# Mutating a minibinder against a DUF7574 protein

The target was a DUF7574 domain-containing protein, or possibly one domain of it.

Target sequence: MAAFTKYDHSTGSYKAVPGTEDFIEVDVADTGGYSWSAFGVYFSPSARRYFWLSDSGCSCYSYGEYVASIEDFENGSREDALRAAKAEVTVPTKEDRWGDYFTQDQRDRILAAIRNFDEAAAAKEATK

Its binding site combined strand residues W36, S37 and S54 to G57 with loops bearing the aromatic side chains Y34, Y61, Y66 and W98, the cysteines C58 and C60, and the charged pair D96 and R97.

The 89-residue minibinder started as: MKIEEIMKELFEDFIEFPEDIYILMDAYYMYRNAPKDLKNDVEKVKWMIEITEKALKKPIKFPRVREHFERALEFLKKLLKEVEKEEGQ

Modelled complex:
């Protein structure tokens, strides 16, 4: 899927964030809930780099709503993205039923998605 | 007085920005979804405060998100004082 889009309150529509037009979503983990946390990873075929965003908010904010440009994303190699995902998509060892937390399934899925992401296939699709 | 009525009356004096309405809406939702083993409204509001404090302890990338949670916490602390007065009667 192309571009990182976010809701633009001034126009009432979703708009592409400048610089993210070639982003391909690798995976997004989202806790949901009142105090949600989310972590999304994207790949840019033109840059041949991974970009990621760790964000949090309440019901009044959407994931990435305050992103202004590609510069708000962290970026790096596949290994850098894996390291970031391991650090940010954490699962508590002691369940706290009063918090919004990522699940083990979400963590396993996003790590596998980054490990297995086919950069060559993504670059081929982007040129078509 | 029902806690929802207390929330509404308190909010009418609290609101400063259009997005503050989400503080009230979230308070209603948290109250309705509070753990069933919390025995009274005072304990439920304390739990709502705890959840909001935990949200503030997370890494927050955008300052406006932190500002919103800080205002939400302020509202809930005022709510606790009002609810404590009602329970103490």
């Amino acid at each position: 899927m192309a571009a990182f889009t976010k809701y633009d309150h001034s126009t009432g529509s979703y708009k592409a964030v400048p610089g993210t037009e070639d982003f391909i979503e690798v995976d997004v983990a989202d806790t949901g809930g009142y105090s949600w946390s989310a972590f999304g990873v994207y790949f840019s075929p033109s840059a041949r780099r991974y970009f990621w965003l760790s964000d949090s908010g309440c019901s009044c904010y959407s994931y990435g709503e305050y992103v202004a440009s590609i510069e708000d994303f962290e970026n790096g190699s596949r290994e850098d993205a894996l390291r970031a995902a391991k650090a940010e998509v954490t699962v508590p060892t002691k369940e706290d039923r009063w918090g919004d937390y990522f699940t083990q399934d979400q963590r396993d899925r996003i790590l596998a998605a980054i490990r297995n992401f086919d950069e060559a296939a993504a670059a081929k699709e982007a040129t078509k | 007085m029902k806690i929802e009525e207390i929330m509404k009356e308190l909010f009418e004096d609290f609101i400063e920005f259009p997005e503050d309405i989400y503080i009230l809406m979230d308070a209603y939702y948290m109250y309705r979804n509070a753990p069933k083993d919390l025995k009274n409204d005072v304990e439920k509001v304390k739990w709502m405060i705890e959840i909001t404090e935990k949200a503030l302890k997370k890494p927050i990338k955008f300052p406006r998100v932190r500002e919103h949670f800080e205002r939400a916490l302020e509202f809930l602390k005022k709510l606790l004082k009002e609810v404590e007065k009602e329970e103490g009667q």

Nothing was measured in a lab: all structures and outcomes came from computational prediction. Each step mutated the binder and was compared with the baseline, the best design up to then.

## Step 1: W47L/A72F

This pair scored far below the starting design and was dropped. Binder W47, in helix 3, had rested against target W98, while A72, in helix 4, grazed target Y34. The variant could not be placed reliably. Lost aromatic surface or crowding near Y34 might each have been responsible.

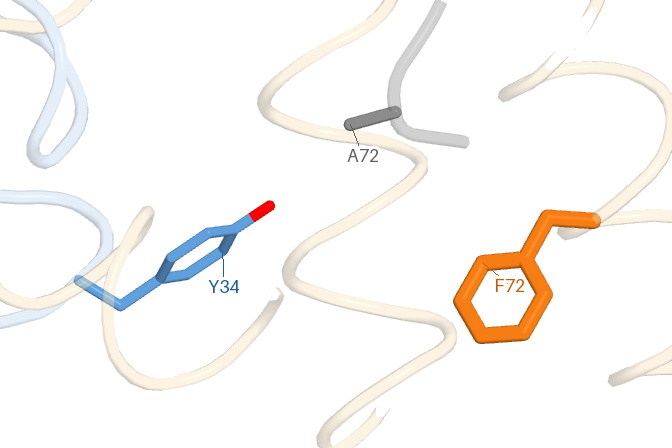
A72F near target Y34, with the variant overlaid on the earlier pose (old side chain gray, new orange, target residues blue). In every panel, a dashed line is a polar contact in that particular model; some don't hold up in repeat predictions, and the text doesn't count them.

## Step 2: I51M/A55G

The modelled interaction got stronger, making this the baseline. In helix 3, I51 had touched target Y34 and W98; M51 reached target W98 and G99 and made a backbone hydrogen bond to S35. Position 55 still only brushed target S35. Unbranched methionine may have fitted better, though the mutations were not separated here.

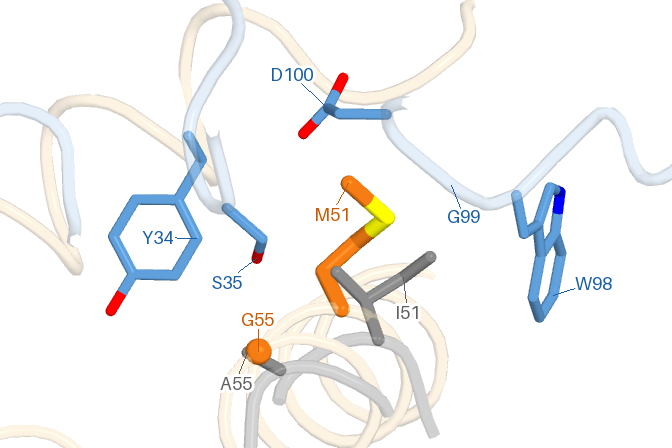
I51M/A55G with target Y34, S35, W98, G99 and D100.

## Step 3: Y22W/D37N

The modelled interface deteriorated sharply, leaving no dependable pose. Binder Y22, in helix 2, had lain against target C60, and loop residue D37 had formed a salt bridge with target R97. Tryptophan added bulk and asparagine removed a charge; either could have hurt.

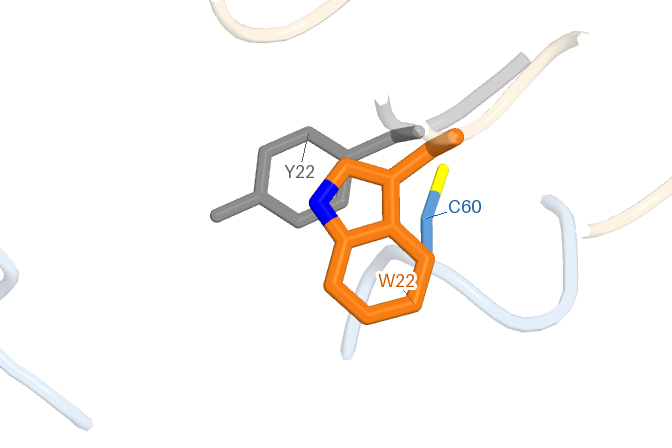
Y22W beside target C60.

## Step 4: G55L

Leucine scored below the baseline. Unlike glycine, it pressed against target S56 and G57, but binder M51 lost target G99, and helix 2 residues D26 and Y29 lost target C60 and S59, respectively. The larger side chain probably nudged the binder into a poorer position.

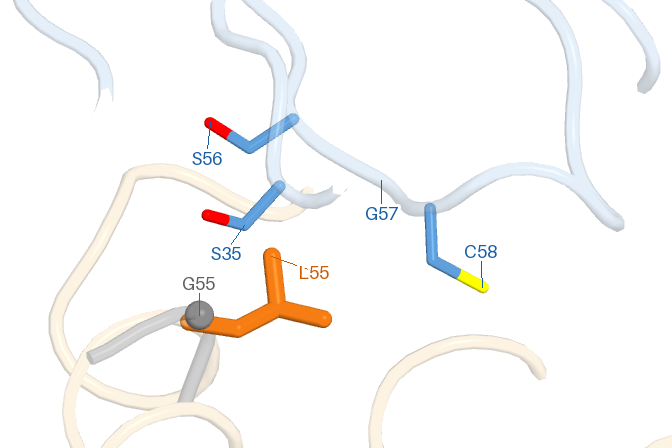
G55L with target S35, S56, G57 and C58.

## Step 5: P59A/F69Y

These mutations scored far below the baseline, with an uncertain binding mode. The backbone of binder loop residue P59 had hydrogen-bonded to target S56, and F69, in helix 4, had nestled against target Y34, G57 and C58. Alanine may have loosened the loop, or tyrosine may have buried an unsatisfied hydroxyl.

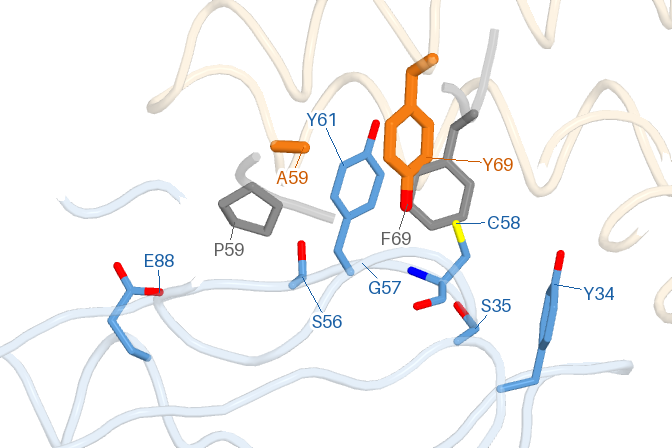
P59A/F69Y amid target Y34, S35, S56, G57, C58 and Y61.

## Step 6: K58L

This single mutation made the modelled interaction much weaker, and no credible pose remained. Binder loop residue K58 had hydrogen-bonded to target S37 and the backbones of S35 and D100. Leucine's side chain cannot donate hydrogen bonds, so the loss pointed to lysine as a polar anchor.

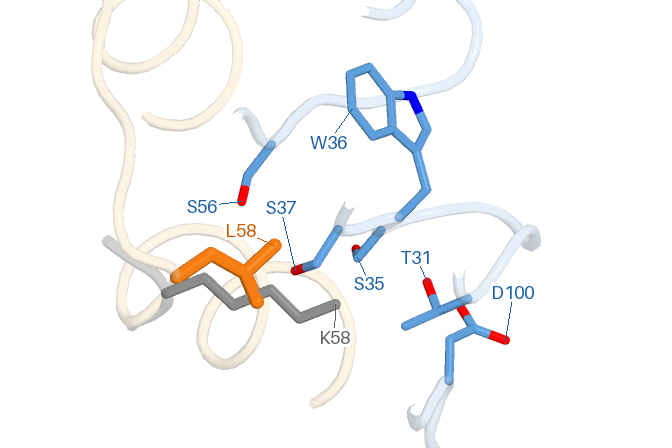
K58L near target S35, S37, S56 and D100.

## Step 7: E50M/V65M

The modelled interface deteriorated. In helix 3, M50 kept contact with target W98 while removing a negative charge near target D96. In helix 4, M65 added target G57 to valine's partners, Y61 and Y66. However, binder M51 lost target G99 and K54 lost its hydrogen bond to the target W98 backbone, perhaps outweighing those local gains.

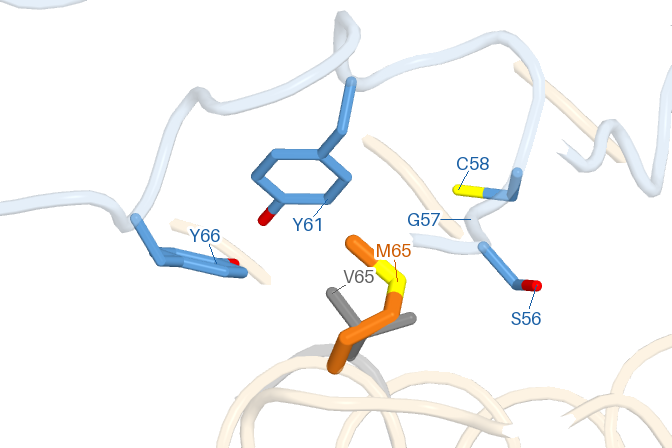
V65M with target G57, Y61 and Y66.

## Step 8: K61Y/A72Y

The variant scored far below the baseline and could not be docked convincingly. Binder loop residue K61 had touched target L53 and D72, hydrogen-bonding to the latter's backbone. As in step 1, a ring at binder position 72 accompanied a collapse, suggesting limited room, although neither step isolated it.

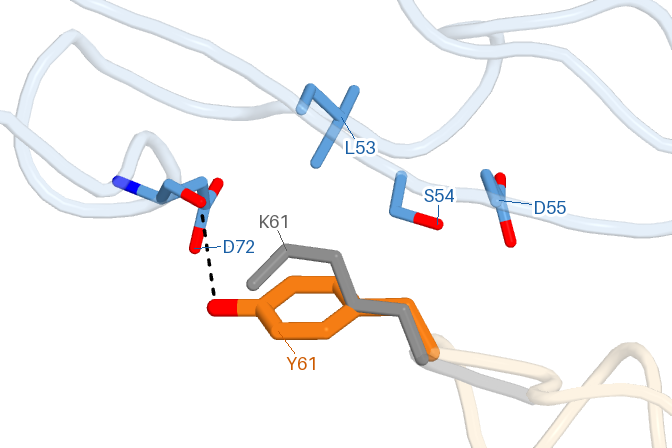
K61Y near target L53, S54, D55 and D72.

## Step 9: D37L/E50Q

The modelled interaction got weaker. Binder L37 traded the salt bridge with target R97 for contact with target W98, which Q50 now hardly reached. Removing the likely repulsion between binder E50 and target D96 apparently did not make up for these losses.

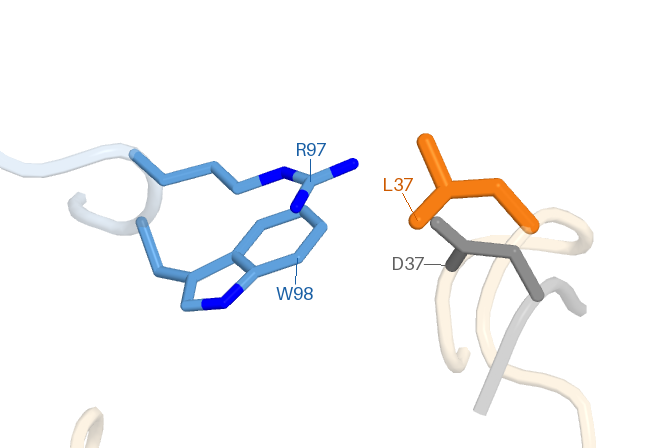
D37L with target R97 and W98.

## Step 10: M30F/F62Y

This pair scored below the baseline. Both binder positions kept their target partners: Y34 for F30 in helix 2, and D55, Y66 and V67 for Y62 in the loop. Binder residues 58 to 60 gained contacts with target S56, while D26, Y29 and K54 each lost an interaction. The contacts did not single out either mutation.

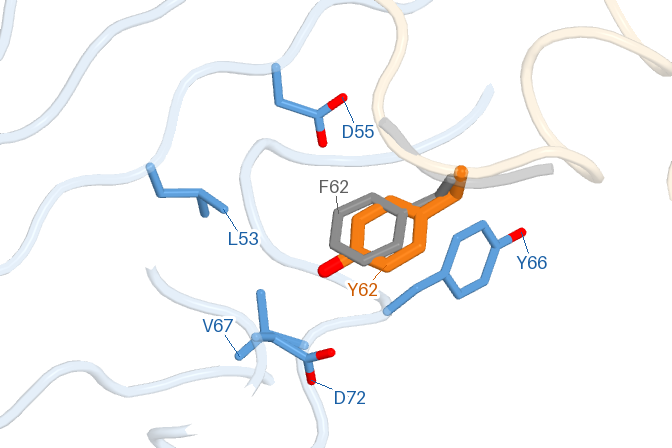
F62Y with target D55, Y66 and V67.

## Step 11: I60L

The modelled interface deteriorated with this conservative loop mutation. Leucine sat more snugly against target S56 than isoleucine had, but binder K58 lost its hydrogen bond to the target D100 backbone, and P59 lost its bond to target S56. Moving the side chain's branch point may have shifted the loop.

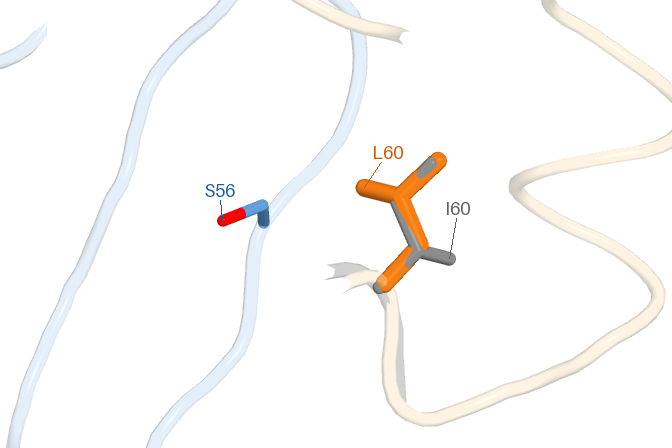
I60L beside target S56.

## Step 12: K54E/K58R

The modelled interaction became much weaker, with no trustworthy placement. Binder K54, in helix 3, had formed a salt bridge with target D96 and both touched and hydrogen-bonded to W98. Glutamate would be expected to repel D96. Arginine kept the charge at binder position 58, but its broader tip may not have fitted lysine's hydrogen-bond network.

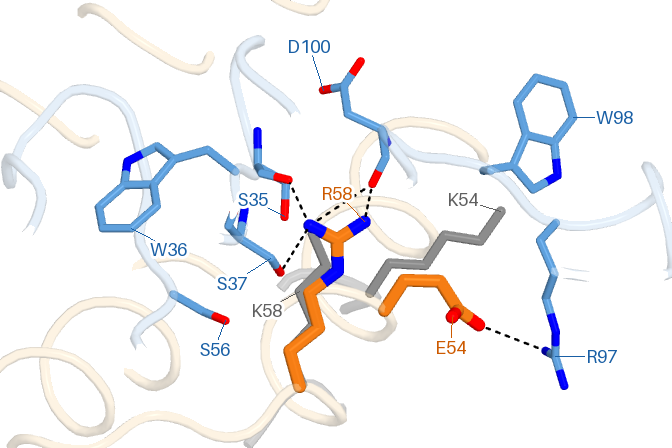
K54E/K58R near target S35, S37, R97, W98 and D100.

## Step 13: M51I

Restoring isoleucine scored far below the baseline. Binder I51 still touched target W98 but lost G99 and the backbone hydrogen bond to S35. Because G55 stayed, this step isolated the value of methionine in that background, suggesting that its reach and flexibility drove the gain in step 2.

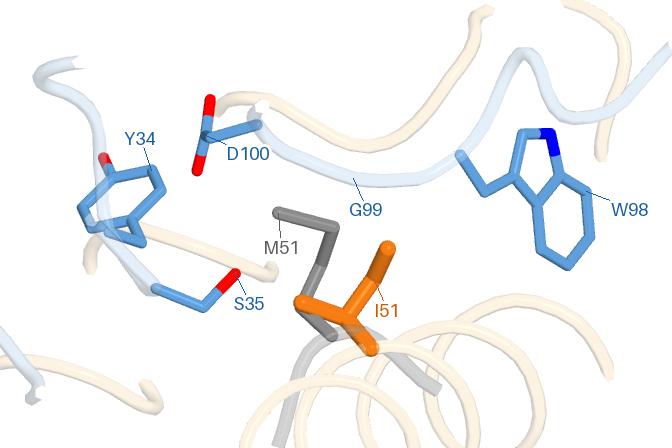
M51I with target Y34, S35, W98, G99 and D100.

## Step 14: K61F/F62S

The modelled interface deteriorated severely, and the pose became unreliable. In the binder loop, phenylalanine replaced the flexible lysine beside target L53 and D72, while serine removed the ring that had covered target D55, Y66 and V67. Serine was plausibly too small and polar, but the pair could not be disentangled.

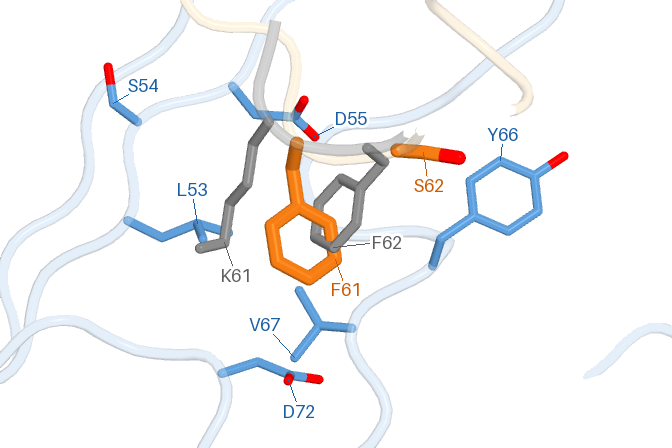
K61F/F62S near target L53, D55, Y66, V67 and D72.

## Step 15: F62M

Methionine scored far above the baseline and was carried forward. Binder M62 left target D55 and V67 to lie against Y61 and Y66. Elsewhere, binder M51 regained target Y34 and T52 hydrogen-bonded to it, although D26 lost target C60 and Y29 lost S59. A flexible hydrophobic chain seemingly suited the tyrosine pair better than a rigid ring, letting the binder resettle.

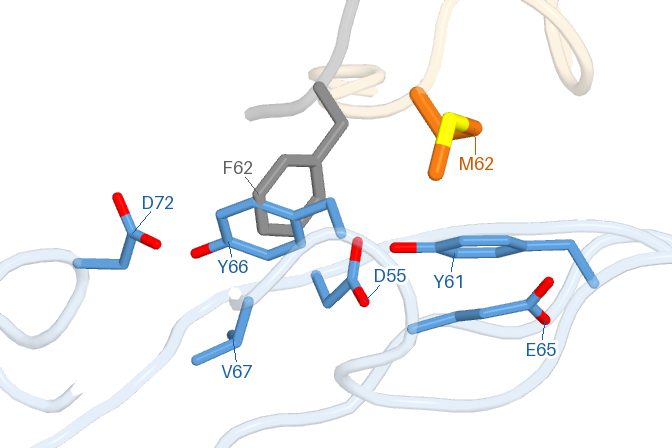
F62M with target D55, Y61, Y66 and V67.

## Step 16: M25D/W47M

The modelled interaction got stronger, and both mutations were kept. Binder position 25, in helix 2, had no consistent target contact before or after. M47 touched target W98 as tryptophan had, while binder M51 lost target G99. These contacts did not explain the gain or assign it to either mutation.

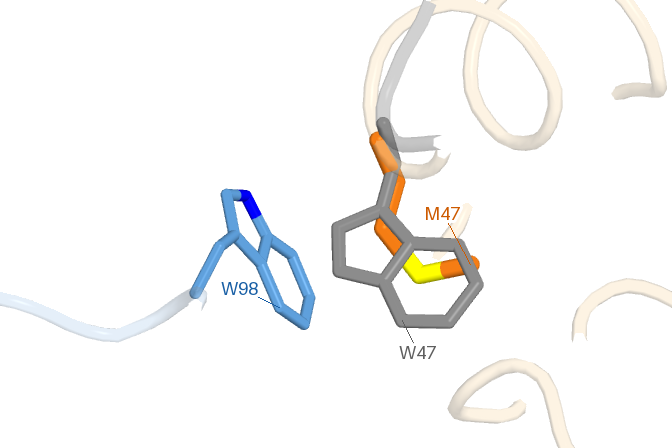
W47M beside target W98.

## The final design

The best design carried M25D/W47M/I51M/A55G/F62M. It scored far above the start, and its interface was predicted with confidence.

Final sequence: MKIEEIMKELFEDFIEFPEDIYILDDAYYMYRNAPKDLKNDVEKVKMMIEMTEKGLKKPIKMPRVREHFERALEFLKKLLKEVEKEEGQ

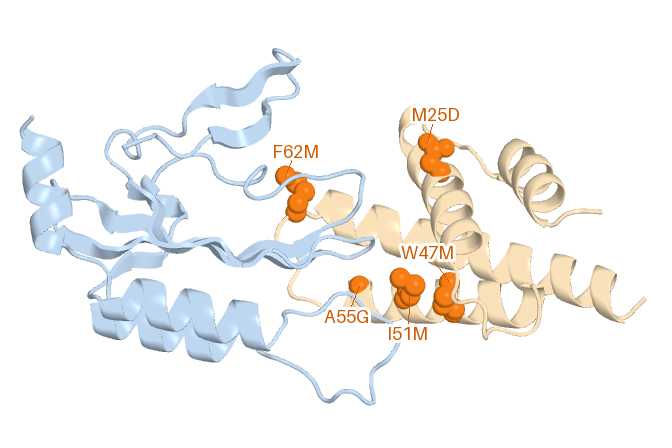
The final complex, with the target pale blue, the binder pale orange and side chains differing from the start as orange spheres.

## What this target wants from a binder

The predictions favored flexible hydrophobic side chains against the target's aromatic loops. Single mutations supported binder M51 against target Y34 and W98, and binder M62 against target Y61 and Y66. Binder M47 also met target W98, while V65, H68 and F69 covered the region around target C58, though their individual contributions were untested.

Among polar contacts, the evidence was clearest for binder K58, hydrogen-bonded to target S35, S37 and D100. The predictions also favored keeping binder K54 opposite target D96 and binder D37 opposite target R97, although both were only mutated in pairs.

They disfavored leucine at binder positions 55, 58 and 60, and isoleucine at 51 alongside G55. Less certainly, they argued against aromatic rings at binder positions 61 and 72. Extra local contact was a poor guide when it came at the expense of interactions elsewhere.